Interviewer: What is the target?

Designer: It is a CPCC family cysteine-rich protein from Bacillales, possibly a single domain of it. The binder is an 82-residue minibinder.

Interviewer: Here is the target sequence: MQREKCPCCGFPTLDERGGYDICELCNWEDDGQDDLYADEVWGGPNGDYSLTEARRNFNKHLIMYRDNINILSQTDKKLKPKRS

And the starting design: NSSEEKAAFIEFMREMAEALREDPDAMEEFYDEVEEYKDALPPSEFNLIMVLIELFMEEDDPEDQQAILDALEKFLDNIENQ

Where do they meet?

Designer: The binder's helix 3 lies against the target's Pro12, Thr13, Glu24, Leu25 and Leu72, while helix 4 reaches the target's Phe11, Asn59 and Leu62. All structures and binding effects here are computer predictions, not measurements.

Interviewer: What does K74W do?

Designer: The mutant is predicted to bind worse. Lys74, on helix 4, hydrogen-bonds to the backbone of the target's Asn59 and rests against its Leu62. A rigid indole may be unable to do both, but the mutant cannot be placed reliably. The starting design remains the baseline.

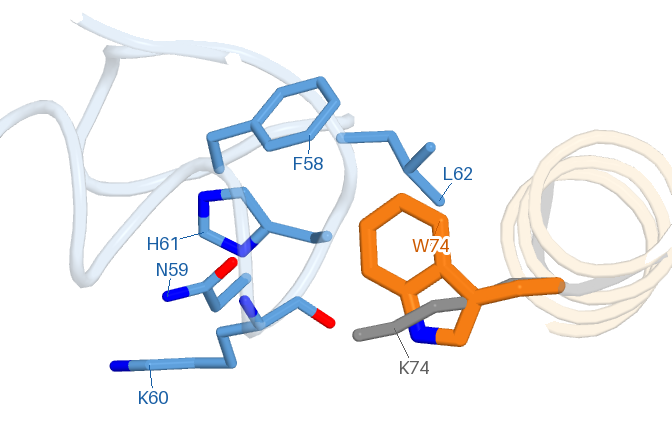
K74W overlaid on the earlier pose near the target's Asn59 and Leu62, with the old side chain gray, the new one orange and target residues blue. Each close-up shows one of several predicted models, with close polar atoms joined by dashes; the discussion ignores those that don't recur across predictions.

Interviewer: And N1P, L41V and V51A together?

Designer: A predicted loss, so they are dropped. The binder's loop residues Asn1 and Leu41 have no consistent target contact, whereas Val51 on helix 3 sits against the target's Glu24 and Leu25. Shortening it could loosen that fit, though the pose is uncertain and no mutation is isolated.

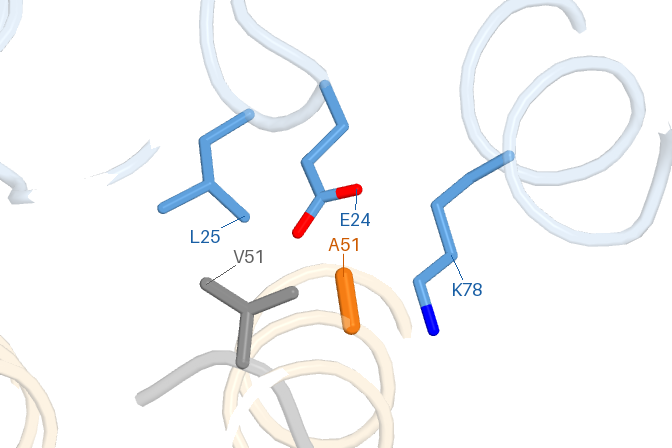
V51A beside the target's Glu24 and Leu25.

Interviewer: How about S44A, L48Q and K74R?

Designer: This mutant is predicted to bind better and becomes the baseline. On helix 3, Gln48 keeps leucine's contact with the target's Leu25, reaches its Ile69, and hydrogen-bonds to the backbones of its Leu25 and Leu62. Position 44 trades a faint contact with the target's Leu72 for one with Ile69, and Arg74 only grazes the target's Phe58, Asn59 and Leu62. The glutamine amide is a plausible cause, but the pose also shifts and the credit cannot be divided.

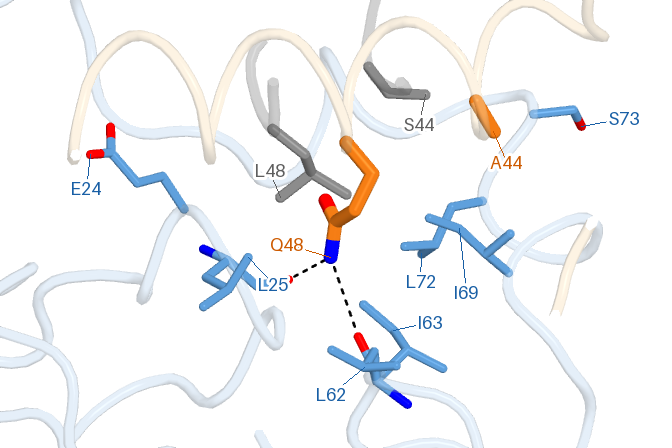
L48Q and S44A with the target's Leu25, Leu62, Ile69 and Leu72.

Interviewer: What happens with F75L?

Designer: It gives a predicted gain and is kept. Phe75, on helix 4, leans on the target's Leu62 and Ile69; leucine retains only Leu62. The binder shifts, and its Glu59 gains a hydrogen bond to the target's Gln2. Perhaps the smaller side chain lets the helices settle more favorably.

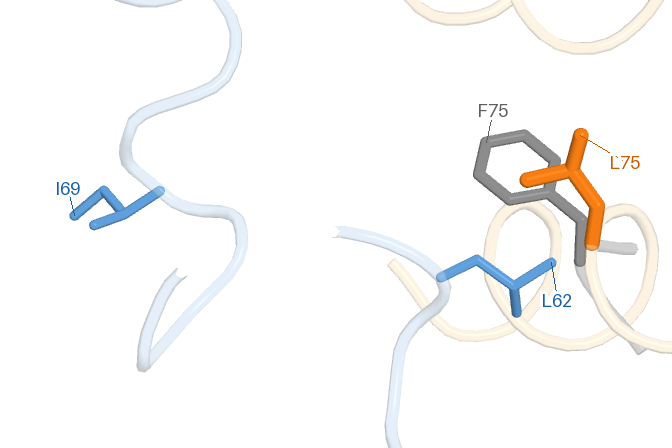
F75L near the target's Leu62 and Ile69.

Interviewer: Now Q48F, L55F and R74K?

Designer: The predicted loss is large, and the baseline stands. Phenylalanine cannot make Gln48's backbone hydrogen bonds, and may crowd the spot where Leu55, on helix 3, meets the target's Phe11, Pro12 and Thr13. Lysine replaces an Arg74 that now bonds to the target's Asn59 backbone. Without a trustworthy pose, these remain suspicions.

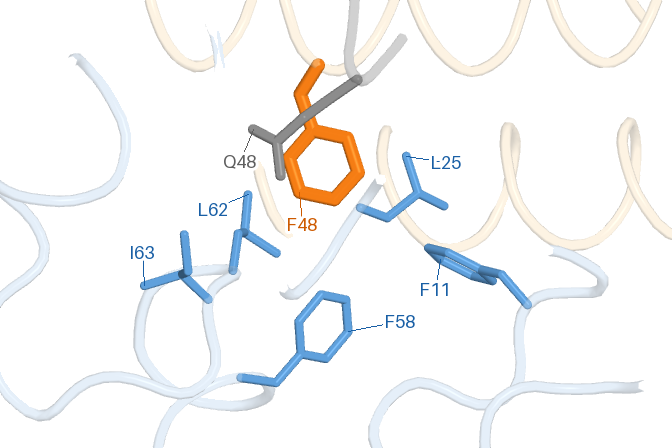
Q48F with the target's Leu25, Phe58 and Leu62.

Interviewer: What about L55H alone?

Designer: It is predicted to bind far worse and is discarded. No dependable pose emerges, but this single mutation suggests that the target's Phe11, Pro12 and Thr13 suit a nonpolar, branched leucine better than a polar ring.

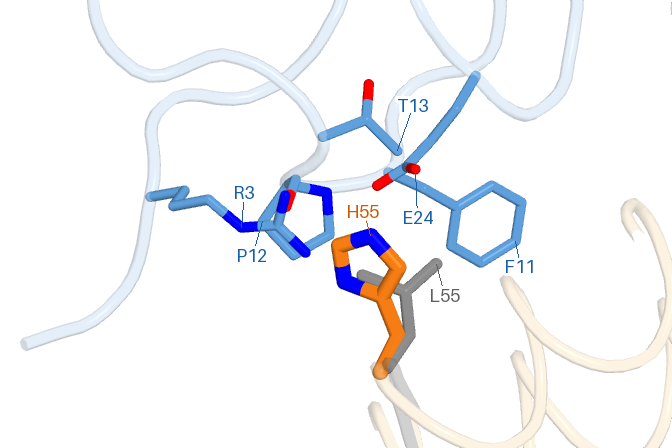
L55H overlaid on the earlier pose by the target's Phe11, Pro12 and Thr13.

Interviewer: And Q48I with R74Y?

Designer: That pair brings a large predicted loss, with no clear placement, so neither stays. Isoleucine has no side-chain group to bond with the target's Leu25 and Leu62 backbones, and tyrosine may not reach its Asn59 as arginine does. Either could be responsible.

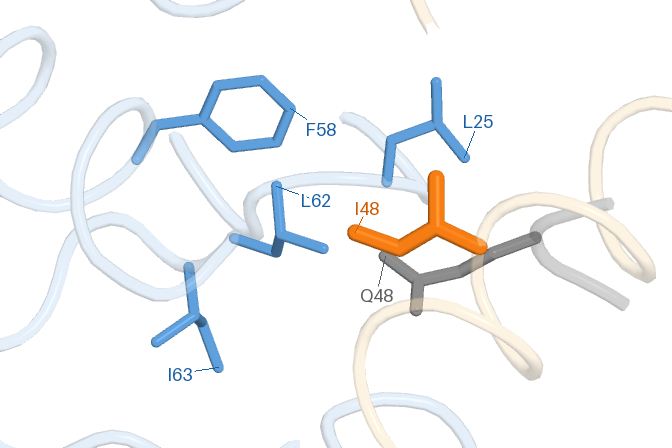
Q48I beside the target's Leu25 and Leu62.

Interviewer: What does V51A do by itself?

Designer: The mutant is predicted to bind worse, so valine stays. Alanine still touches the target's Glu24 but loses its Leu25. Valine's branched methyl groups probably supply the reach needed to cover that nonpolar side chain.

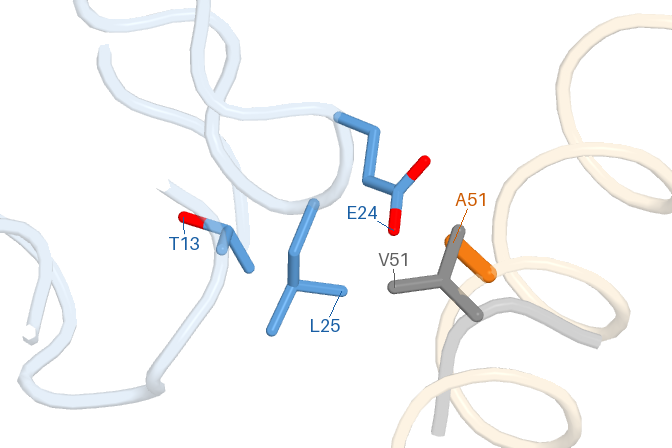
V51A with the target's Thr13, Glu24 and Leu25.

Interviewer: How do N47L, Q48D and Q82M fare?

Designer: They are predicted to bind much worse and are set aside. The binder's Asn47, on helix 3, and terminal Gln82 only brush the target's Glu24 and Asn68, respectively. Aspartate at 48 is shorter than glutamine and cannot donate hydrogen bonds to backbone carbonyls. That is a likely problem, although the pose is unresolved.

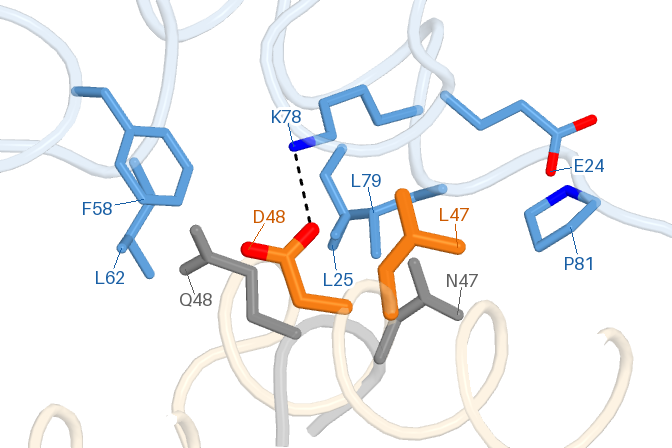
Q48D and N47L near the target's Glu24, Leu25 and Leu62.

Interviewer: What of L52F, A67W and L75M?

Designer: A large predicted loss leaves the baseline unchanged. The binder's Leu52, on helix 3, rests on the target's Leu25, and Leu75 on the target's Leu62. Ala67, on helix 4, just reaches the target's Phe11. The added rings may not fit, but there is no reliable pose to check.

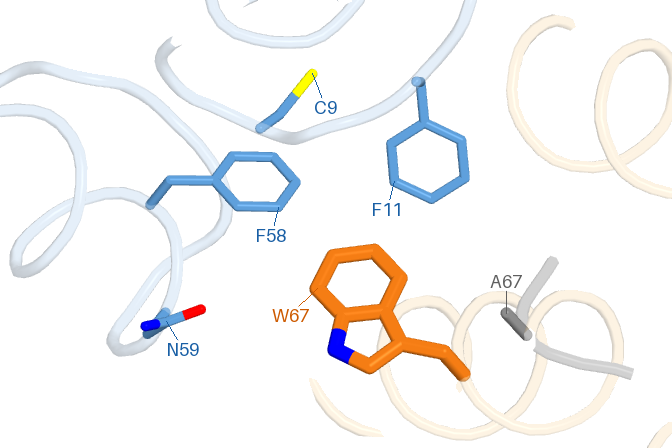
A67W near the target's Phe11, Phe58 and Asn59.

Interviewer: Suppose we take E29G, N47R, D64E and N78Q?

Designer: The result is a predicted gain, and this becomes the baseline. Arg47 lies against the target's Leu79. On helix 4, Glu64 forms a salt bridge with the target's Lys5, where aspartate had no lasting contact. Gln78 rests on the target's His61 and bonds to its backbone, which asparagine hardly approached. Position 29, on helix 2, has no regular target contact either way. Longer polar side chains seem to bridge gaps, though none is tested alone.

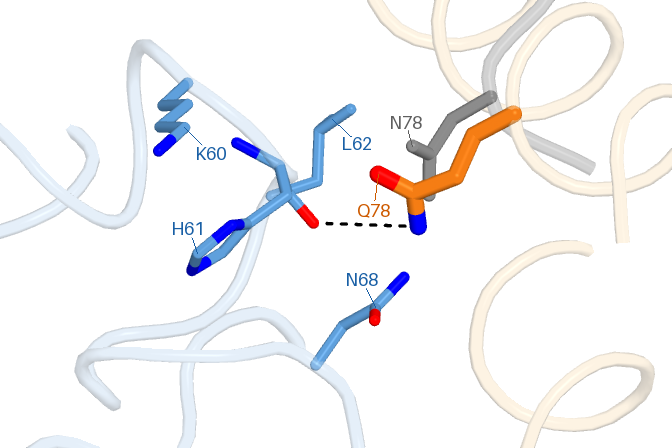
N78Q with the target's His61, Leu62 and Asn68.

Interviewer: What about R47S, R74W and L75Y?

Designer: This mutant is predicted to bind far worse and is not kept. Serine is probably too short to reach the target's Leu79. Tryptophan removes the arginine that engages the target's Asn59 and Leu62, and tyrosine adds bulk next door. That fits the earlier K74W result, but the placement is too uncertain to confirm crowding.

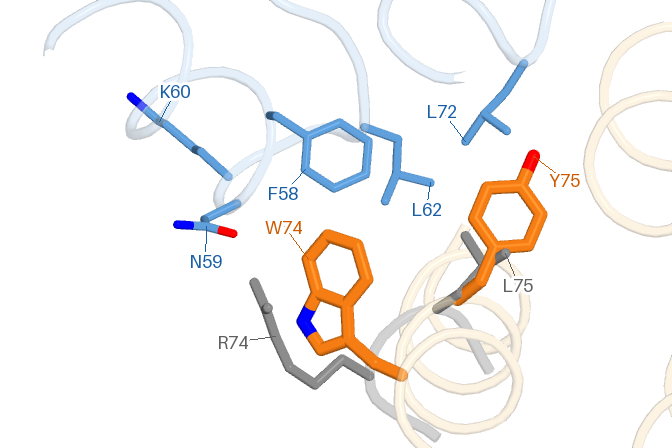
R74W and L75Y beside the target's Asn59 and Leu62.

Interviewer: And A44V, L52V, L55K and A71N?

Designer: They give a large predicted loss and no credible pose, so the baseline holds. Ala44 only skims the target's Leu72 and Thr75, and valine at 52 may fall short of its Leu25. Lys55 and Asn71, the latter on helix 4, put charged or polar groups where nonpolar ones met the target's Phe11. Burying those could be costly.

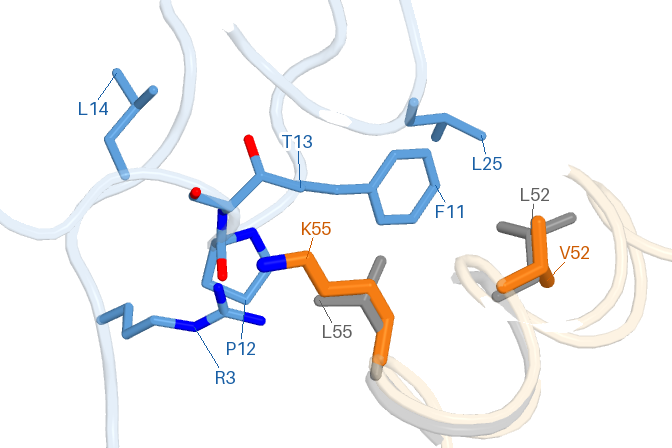
L55K and L52V overlaid on the earlier pose near the target's Phe11, Pro12, Thr13 and Leu25.

Interviewer: How does V51L with Q78H turn out?

Designer: It is predicted to bind much worse and is dropped. Leu51 keeps valine's partners. His78 still touches the target's His61 and adds a hydrogen bond to its Asn68, but gives up the His61 backbone bond. Elsewhere, the binder's Glu59 loses the target's Gln2, and Arg74 loses the target's Asn59 and Leu62. One or both larger side chains may disturb the wider fit.

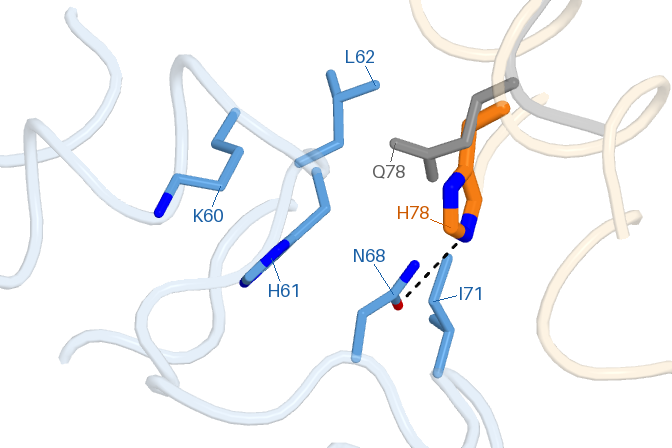
Q78H with the target's His61, Leu62 and Asn68.

Interviewer: What do E45N and A71T do?

Designer: Together they are predicted to bind better, making a new baseline. Asn45, on helix 3, lightly touches the target's Leu72, with which glutamate no longer had a stable contact. Thr71 rests on the target's Phe11 as alanine did, and Gln48 regains close contact with the target's Leu25. Threonine may fill the space more snugly, but these small differences do not clearly explain the gain.

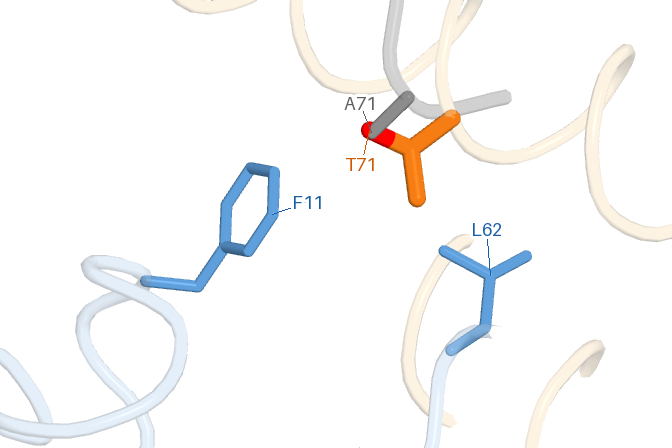
A71T near the target's Phe11 and Leu62.

Interviewer: Then A44T, L52A, E64Y and Q78R?

Designer: The predicted loss is large, and none is retained. The binder's Ala44 and Glu64 make only marginal contacts in this baseline. Alanine at 52 probably uncovers the target's Leu25, and arginine at 78 may overshoot its His61 backbone. The mutant has no convincing pose to settle which matters.

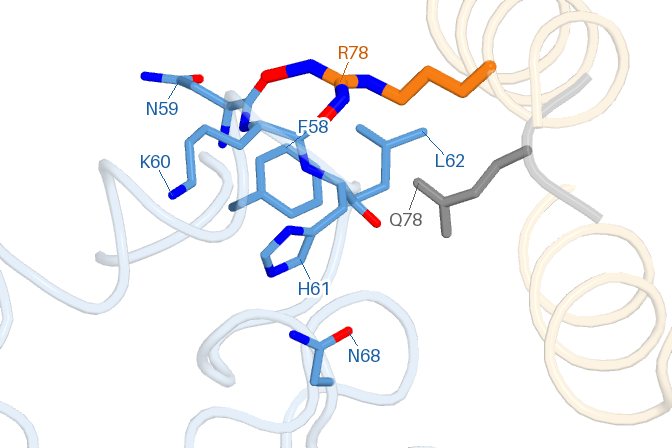
Q78R beside the target's Lys60, His61 and Asn68.

Interviewer: And E58I with Q78T?

Designer: The pair is predicted to bind worse, so the baseline stays. Glu58, on helix 3, forms a salt bridge with the target's Arg3, which uncharged isoleucine merely brushes. The shorter Thr78 loses the backbone bond and only grazes the target's His61, Leu62 and Asn68. Both changes plausibly contribute.

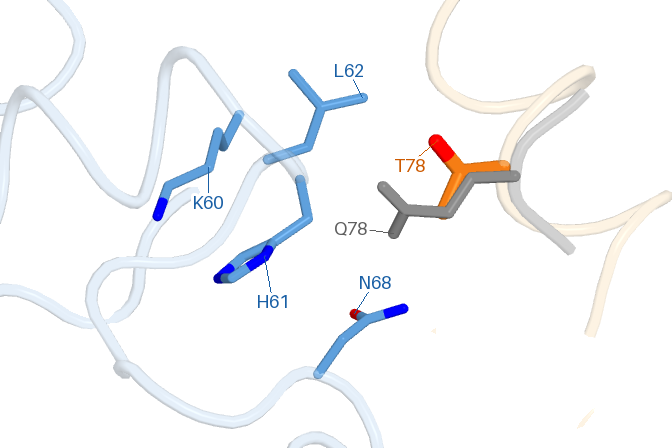
Q78T with the target's His61, Leu62 and Asn68.

Interviewer: Which design is best overall?

Designer: The baseline reached with E45N and A71T, which also carries E29G, S44A, N47R, L48Q, D64E, K74R, F75L and N78Q. It is predicted to bind far better than the start, with a confidently modelled interface. Its sequence is: NSSEEKAAFIEFMREMAEALREDPDAMEGFYDEVEEYKDALPPANFRQIMVLIELFMEEDDPEEQQAILDTLERLLDQIENQ

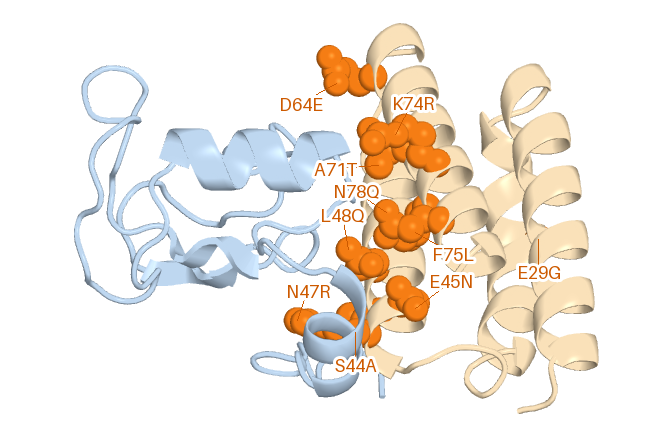
The final complex, with the target pale blue, the binder pale orange and side chains that differ from the start as orange spheres.

Interviewer: So what does this target want from a binder?

Designer: The predictions favor a compact, largely nonpolar center on helices 3 and 4. The binder's Val51 and Leu52 cover the target's Leu25; Leu55, Ile68 and Thr71 meet its Phe11; and Leu75 rests on its Leu62.

They also favor long polar side chains that bond to the target's backbone: Gln48 to Leu25 and Leu62, Arg74 to Asn59, and Gln78 to His61. The binder's Arg47 and Glu58 complement the charges of the target's Glu24 and Arg3.

The single mutations argue against alanine at binder position 51, histidine at 55, tryptophan at 74 and phenylalanine at 75. More tentatively, since the evidence comes from combined mutations, the predictions disfavor replacing Gln48, Leu52 or Gln78, or adding aromatic bulk to the center.